Antibody Fv design against a WYL domain-containing protein

The target is a WYL domain-containing protein from Candidatus Aeolococcaceae.

Target sequence: MPTHDVTRVIESAVGERQVLRVTYAALDGTTATIEVEPLAIRFNKSKHRVLWVWSRRHGHVEELLWDGIEGAVPTGENFAPRPWIEPES

Starting Fv, with VH and VL each numbered sequentially: VH: QVQLVQSGAEVKKPGSSVKVSCKASGGSFSSYAISWVRQAPGQGLEWMGGIIIILGTANYAQKFQGRVTITADESTSTAYMELSSLRSEDTAVYYCARSSYAFDKWLSIWGQGTMVTVSS VL: DIQMTQSPSTLSASVGDRVTITCRASRDIDFLLAWYQQKPGKAPKLLIYLADDLESGVPSRFSGSGSGTEFTLTISSLQPDDFATYYCQQFYDETLLTFGGGTKVEIK

Predicted starting complex, target first:
């Protein structure tokens, strides 16, 4: 569950197209630090808040469950808009 | 506890402008979006526009495009709505409102309203 | 623009009645809808967000349902404090929020 300060970082990065290094705890209990291009804050069909990201490692759009986000820091890099492609889920 | 406190009632002549203030207290102002909603006497709610504070980006309903300006001052935690070229039809209560997150657009916190009366 | 149509515009009811208010969207808005209560001379108060999620402090007699284009606000047993006007609001289009025309619940 992100703190108020982490939430502000993410909201700014979505609006200003800032690349983020995100600390993410997956549902299986693993934690990873991932570099992402944050695209949008949305709700999935189960009404959970998610962060839509472009994963630089995997080269596609992914959903991060909001409650799994434990940290976020800007890398200092900005990203250009991509042709938006919503993944089929 | 977060609160939105608006400036006092105004009486204006047709053709003039009004600027209503909305001061936030008890929270982080820059993390939010502020919407402006008006209500003519005996009528329903009408969204006028809003601003995402940290981005400084305002959006306006087409009906008000060109007559409304929405701004924010982070140093004073205050949002403003200015409506120009006032007509008698602009007589209404003007509300500011916000969500808990800037990208959540349901309005959980409302100001007390500012009555603006436009008459000659 | 997404148009929100509420029905009925006015409803007469007695304390203890089950009250149902309908809101229809001009297009599919998923579950991105909120309900508000407003009493004369007061600002609106959020009741329900995301179609069926109850805001903190709102009595459990209020409930929401629906998705897509048709939504319902239900008051299971009307109380004296519930005589008010109710508005739905879509937020599917984040650049143009729109409200329904309102439903006034009056004492019978």
């Amino acid at each position: 569950m992100p703190t108020h300060d982490v939430t502000r970082v993410i909201e700014s990065a979505v609006g200003e197209r800032q690349v983020l290094r995100v600390t993410y705890a997956a549902l299986d209990g693993t934690t990873a630090t991932i570099e992402v291009e944050p695209l949008a804050i949305r709700f999935n069909k189960s009404k959970h808040r998610v962060l839509w990201v472009w994963s630089r490692r995997h080269g596609h759009v992914e959903e991060l469950l909001w409650d799994g986000i434990e940290g976020a820091v800007p890398t200092g890099e900005n990203f250009a808009p991509r042709p938006w492609i919503e993944p089929e889920s | 506890q977060v609160q939105l406190v608006q400036s006092g009632a105004e009486v204006k002549k047709p053709g003039s402008s009004v600027k209503v203030s909305c001061k936030a207290s008890g929270g982080s102002f820059s993390s939010y979006a502020i919407s402006w909603v008006r209500q003519a006497p005996g009528q329903g709610l009408e969204w006028m526009g809003g601003i995402i504070i940290i981005l400084g980006t305002a959006n306006y309903a087409q009906k008000f495009q060109g007559r409304v300006t929405i701004t924010a001052d982070e140093s004073t935690s205050t949002a403003y709505m200015e409506l120009s070229s006032l007509r008698s039809e602009d007589t209404a209560v003007y509300y500011c409102a916000r969500s808990s997150y800037a990208f959540d657009k349901w309005l959980s916190i409302w100001g007390q309203g500012t009555m603006v009366t436009v008459s000659s | 623009d997404i148009q929100m149509t509420q029905s009925p515009s006015t409803l007469s009811a007695s304390v203890g009645d089950r009250v149902t208010i309908t809101c229809r969207a001009s297009r599919d808005i998923d579950f991105l809808l909120a309900w508000y209560q407003q009493k004369p001379g007061k600002a609106p108060k959020l009741l329900i967000y995301l179609a069926d999620d109850l805001e903190s402090g709102v009595p459990s007699r209020f409930s929401g349902s629906g998705s897509g284009t048709e939504f319902t606000l239900t008051i299971s047993s009307l109380q004296p404090d519930d005589f008010a006007t109710y508005y739905c609001q879509q937020f599917y289009d984040e650049t143009l929020l729109t409200f329904g025309g309102g439903t006034k619940v009056e004492i019978k």

All structures and binding effects described here are computed predictions, not measurements.

The first candidate carries VL L32Y in CDR-L1, and its predicted effect is to strengthen binding. The leucine has no steady contact, whereas the tyrosine lies against target R42 and F43 and hydrogen bonds to the F43 backbone. Nearby, VL Y92 gains hydrogen bonds to target R42 and E86, and VL E94 gains a salt bridge to R42, although VH contacts with target T7 and S12 fade. The longer, polar-tipped ring probably anchors this patch. This candidate becomes the reference, the design on which new mutations are made and judged.

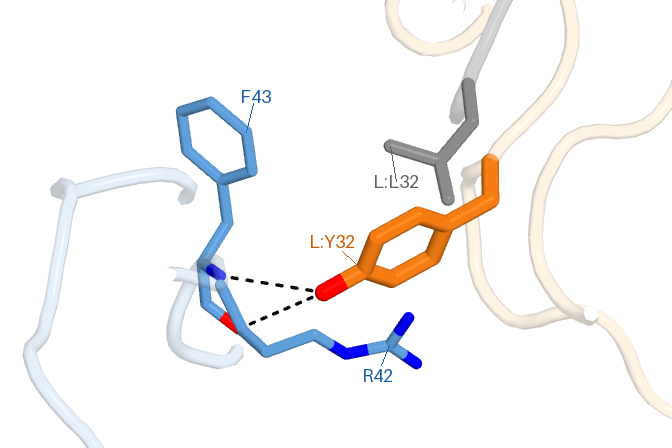
VL L32Y beside target R42 and F43, with the old side chain gray, the new one orange and target residues blue. In every panel, a dashed line is a polar contact in that particular model; the text goes by what most predictions agree on, which may be fewer bonds.

With VL F91L in CDR-L3, the target is predicted to be engaged less well than by the reference. The phenylalanine only grazes target R42, but without it VL Y32 loses its packing against R42 and VL Y92 loses its hydrogen bonds to target R42 and E86. The ring may hold its neighbours in position, and it stays.

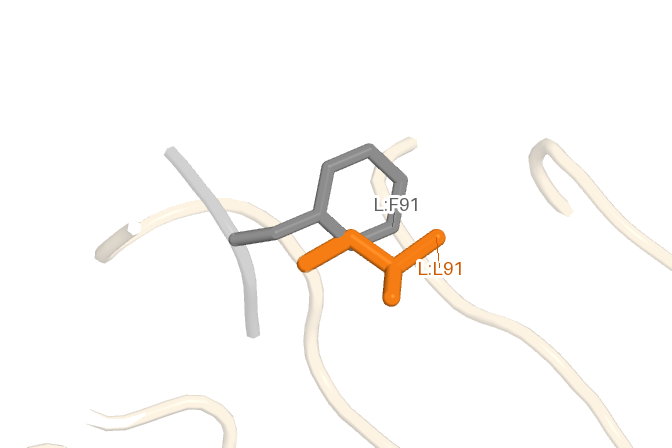
VL F91L, with no target residue close enough to draw.

The combination of VH I54L, VH F103L and VL D30I is a predicted gain for binding. The pose shifts, and VH L103 in CDR-H3 keeps the phenylalanine's contacts with target E11 and I41 while trading V14 for T7, R49 and W66. VH L54 in CDR-H2 settles against target R8. VL I30 rests on target E86 and E88, which the aspartate may have repelled, and VL Y32 gains a hydrogen bond to E86. No single mutation can be credited, and all three enter the reference.

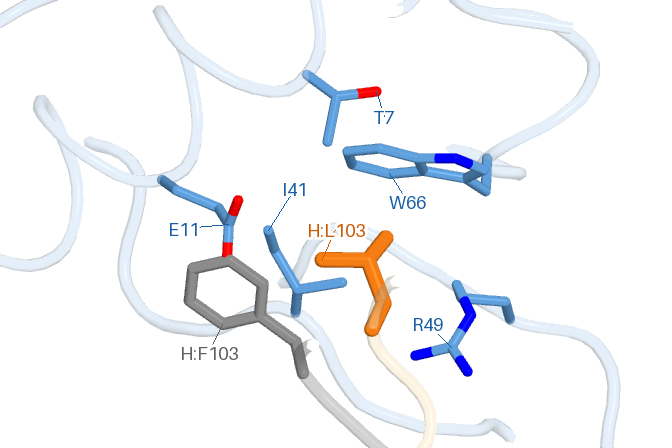
VH F103L with target T7, E11, I41, R49 and W66, the old binder laid onto the new pose.

Swapped into the reference, the reversions VH L54I, VH L103F and VL Y32L severely impair modelled binding. The pose shifts again. VH I54 still touches target R8, but VH F103 returns to target E11, V14 and I41, and VL L32 holds none of the tyrosine's contacts. VL I30 also leaves target E86 and E88, suggesting that its placement depends on the other positions.

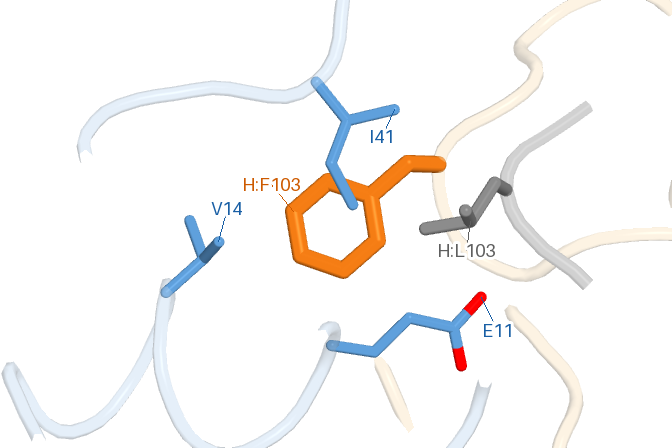
VH L103F with target E11, V14 and I41, the old binder laid onto the new pose.

What VH Y101E in CDR-H3 does to predicted binding is strengthen it. Neither the tyrosine in the reference nor the glutamate touches the target steadily, so the contacts do not explain the gain. The mutation is carried forward.

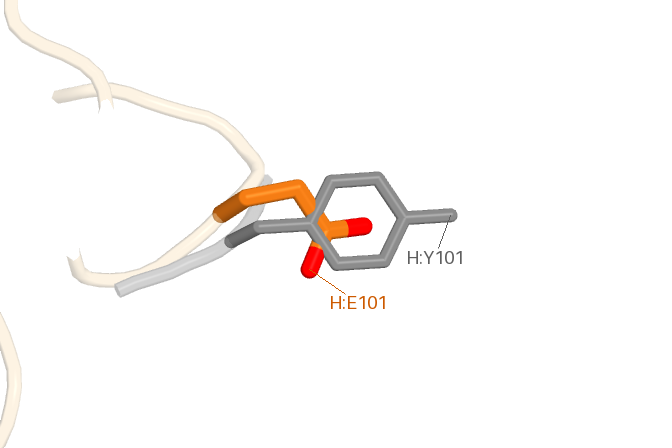
VH Y101E, with no target residue near enough to show.

With VH S31D, VL L50E and VL Y92R in place, predicted engagement is far worse than for the reference. The complex cannot be modelled reliably, so the new contacts are unknown. In the reference, VL L50 lies against target F43 and K47, and VL Y92 has a backbone hydrogen bond with target R42. A carboxylate beside F43 or a positive charge beside R42 could each be unfavorable.

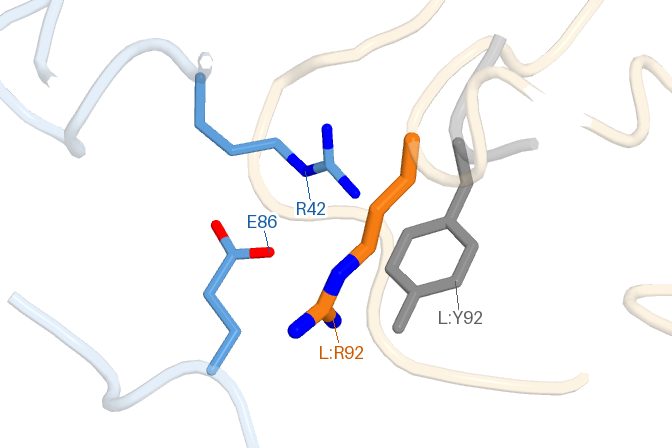
VL Y92R with target R42 and E86.

VH S31D alone, in CDR-H1, is a computed gain for binding. Where the serine only brushes target H4, the aspartate packs against it, hydrogen bonds to it and forms a salt bridge with target R8. An acid appears to suit this basic stretch of helix, which points to the VL mutations as the source of the previous loss. VH D31 joins the reference.

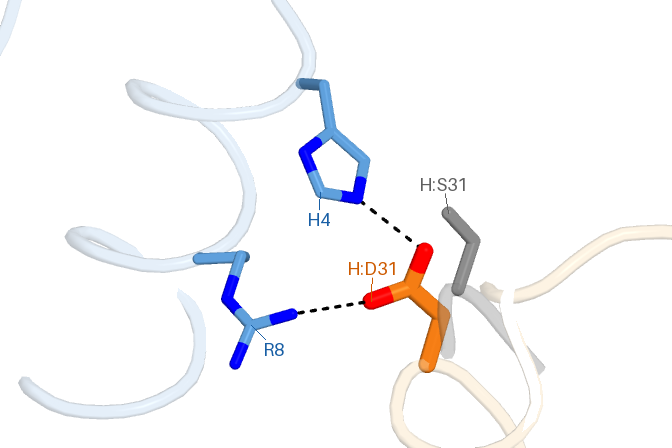
VH S31D with target H4 and R8.

Introduced together, VH S30G, VH D31G and VL Y92L sharply impair predicted binding. The glycines give up the contacts with target H4 and R8 and may loosen CDR-H1. VL L92 lacks the backbone hydrogen bond to target R42, and the VL E94 salt bridge disappears too. Either patch could account for the loss.

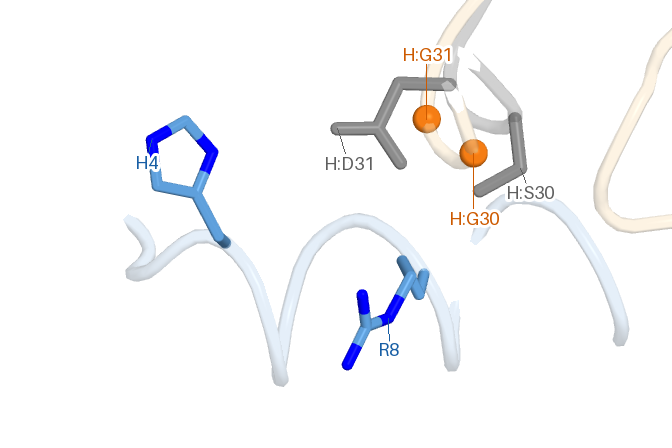
VH D31G and VH S30G with target H4 and R8.

The expected effect of VH W106L, VL Y32H and VL L50N is to weaken binding greatly. No dependable pose emerges. All three original side chains touch target F43, so the combination plausibly strips away much of the hydrophobic cover around that ring.

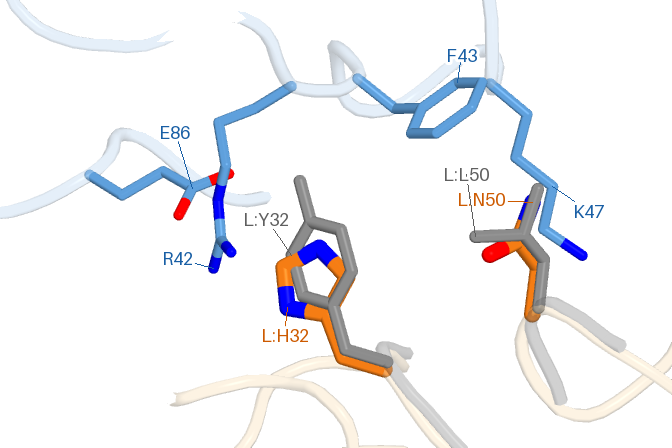
VL Y32H and VL L50N with target R42, F43, K47 and E86, the variant laid onto the earlier design's pose.

With VL Y32S in place, the target is engaged far worse in the prediction. Serine keeps a hydroxyl but has no steady contact with target R42, F43 or E86, and VL I30 also loses E86. The hydroxyl seems to be of little use without a ring to carry it across the gap.

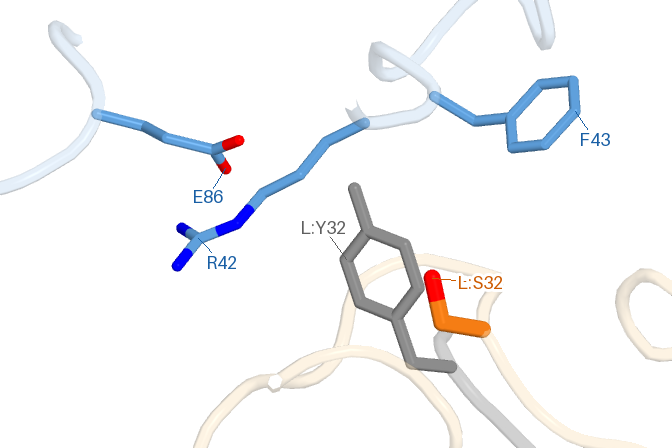
VL Y32S with target R42, F43 and E86.

The set VH S30I, VL F31Y and VL Y32I is a large predicted loss. VH I30, like the serine, only skims target R8. VL Y31 adds contact with target K45 and hydrogen bonds to the backbone of N44 and K47. However, VL I32 retains only packing against target F43, and VH D31 lets go of target H4. The new bonds apparently do not compensate, though the effect of VL F31Y alone is unknown.

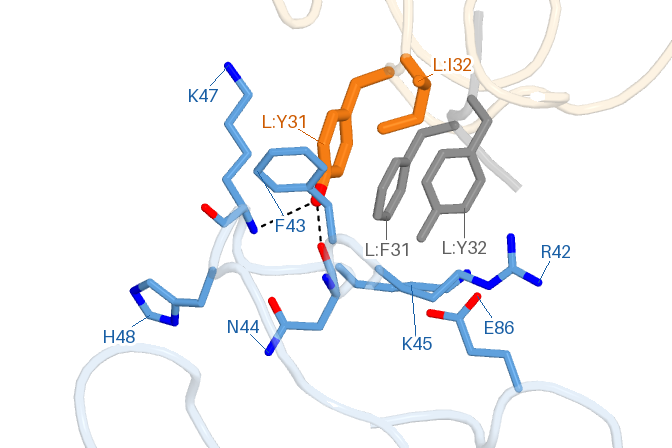
VL F31Y and VL Y32I with target R42, F43, N44, K45, K47, H48 and E86.

Swapped into the reference, VL Y32W strongly impairs computed binding. Tryptophan still lies against target R42 and F43 but loses the hydrogen bonds to the F43 backbone and E86, while VL I30 comes away from target E86 and E88. Aromatic bulk alone seems insufficient here.

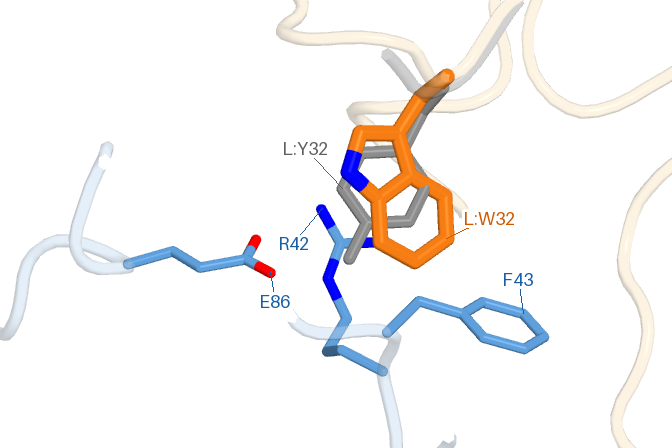
VL Y32W with target R42, F43 and E86.

What VH W106F in CDR-H3 does to modelled binding is weaken it. The tryptophan rests against target F43, whereas the phenylalanine makes no lasting contact, probably because the smaller ring falls short.

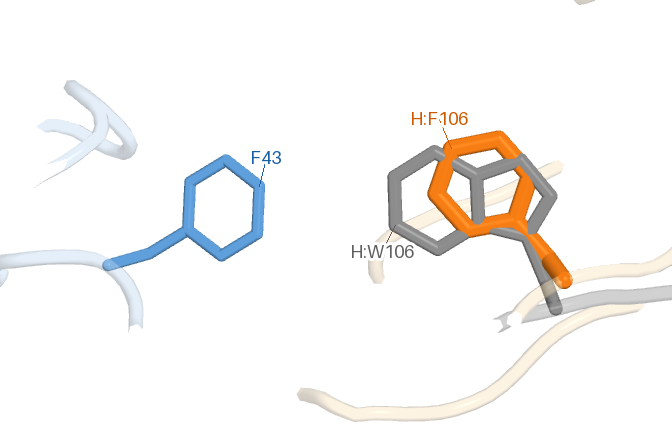
VH W106F with target F43.

With VL L50A in CDR-L2, the target is expected to be held less well than by the reference. The backbone hydrogen bond with target K47 survives, but packing against F43 and K47 is gone, as is CDR-L1 packing against target E86. The leucine likely fills space that a methyl group leaves empty.

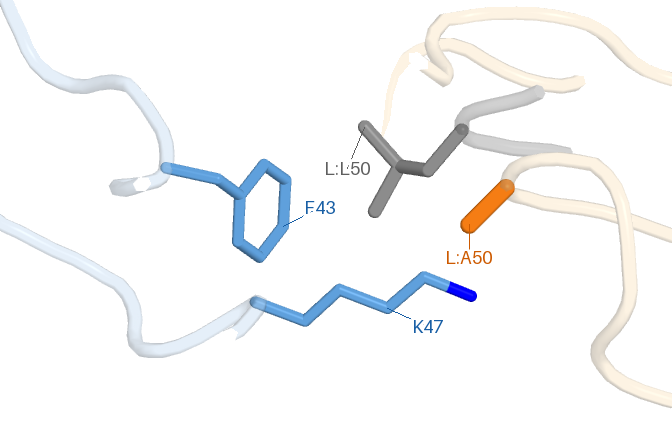
VL L50A with target F43 and K47.

VH L103V is predicted to be binding-neutral. Valine keeps target I41 and R49, including the backbone hydrogen bond to R49, but no longer reaches T7, E11 or W66. Those contacts may be dispensable, or offset by new packing of VH D31 against target R8 and VH L54 against target S12. The reference keeps leucine.

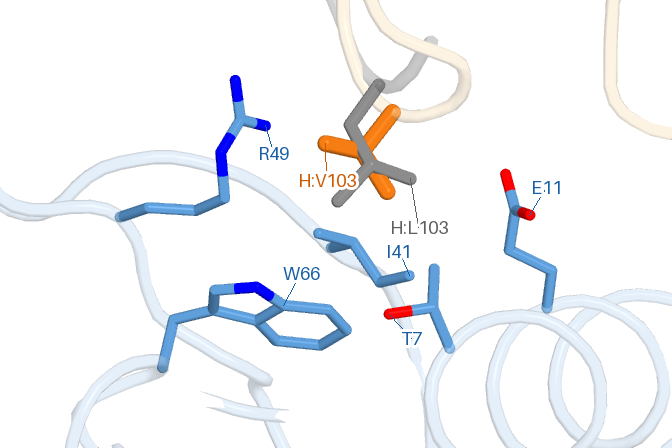
VH L103V with target T7, E11, I41, R49 and W66.

Placed in CDR-L3 of the reference, VL E94H impairs predicted binding. The glutamate's salt bridge with target R42 is lost, and the mostly neutral histidine finds no steady partner, suggesting that the negative charge is what matters.

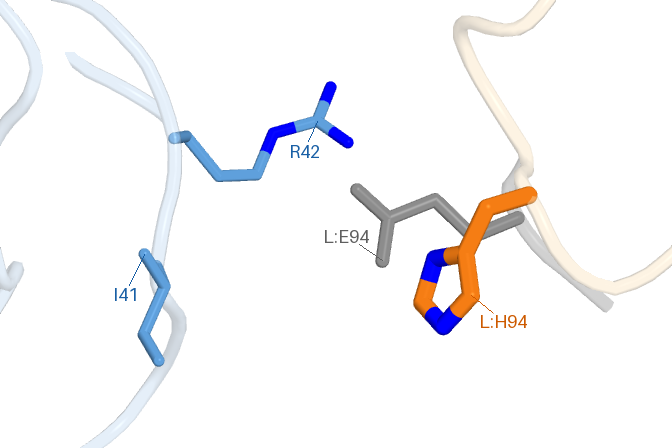
VL E94H with target I41 and R42.

The computed effect of VH S30K, VH D104N and VL Y32H is to weaken binding greatly. VH K30 has no stable contact and brings a positive charge near target R8, whose salt bridge with VH D31 breaks. VH N104 reduces a salt bridge with target R49 to a hydrogen bond. VL H32 preserves the tyrosine's contacts with target R42 and F43 but misses E86. Any of these could contribute.

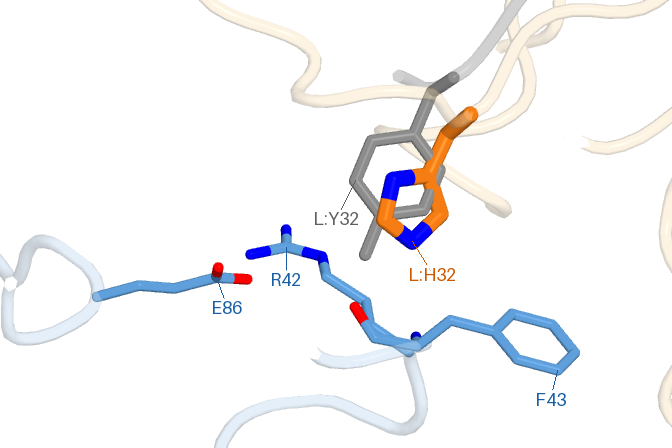
VL Y32H with target R42, F43 and E86.

With VL Y32L alone, predicted engagement is far worse than for the reference. Leucine touches target F43 but loses R42, E86 and the hydrogen bonds, and VL I30 also slips off E86. As with serine and tryptophan, the likely explanation is that the site needs both a ring and a well-placed hydroxyl.

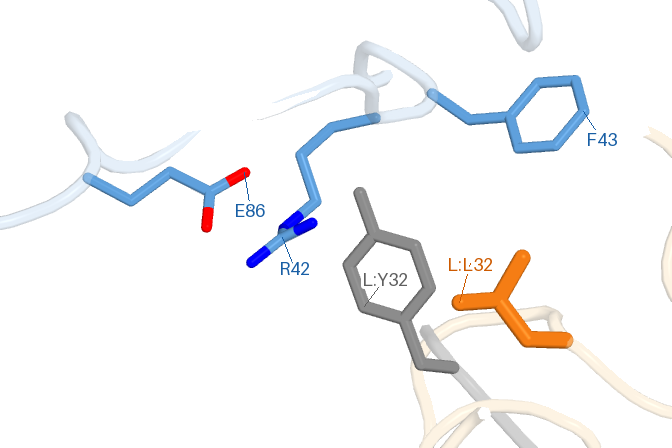
VL Y32L with target R42, F43 and E86.

The best design overall carries VH S31D, I54L, Y101E and F103L with VL D30I and L32Y. It has a confidently modelled interface and is predicted to bind far better than the start.

Final Fv: VH: QVQLVQSGAEVKKPGSSVKVSCKASGGSFSDYAISWVRQAPGQGLEWMGGIIILLGTANYAQKFQGRVTITADESTSTAYMELSSLRSEDTAVYYCARSSEALDKWLSIWGQGTMVTVSS VL: DIQMTQSPSTLSASVGDRVTITCRASRDIIFYLAWYQQKPGKAPKLLIYLADDLESGVPSRFSGSGSGTEFTLTISSLQPDDFATYYCQQFYDETLLTFGGGTKVEIK

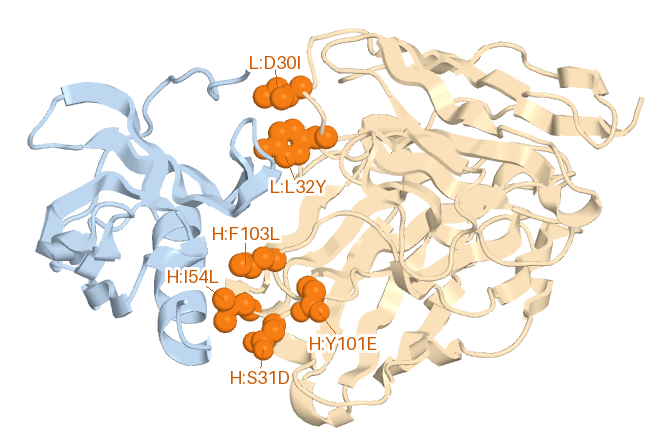
The final complex, with the target pale blue, the binder pale orange and side chains that differ from the start as orange spheres.

The predictions favor a binder that surrounds target F43 with large side chains. Tyrosine at VL 32 is the clearest preference, combining packing with hydrogen bonds to the F43 backbone and target E86. Tryptophan at VH 106 and leucine at VL 50 add cover, and phenylalanine at VL 91 seems to support the patch. Acids are favored opposite the target's arginines: VH D31 for R8, VL E94 for R42 and, less certainly, VH D104 for R49. VL D52 and D53 pair with target K47 but are untested. Leucine and valine do about equally well at VH 103, VH L54 and VL I30 are supported only as part of a combination, and VH E101 helps for no visible reason. The predictions argue against replacing VL Y32, shrinking the side chains around target F43, or removing the acids that face its arginines.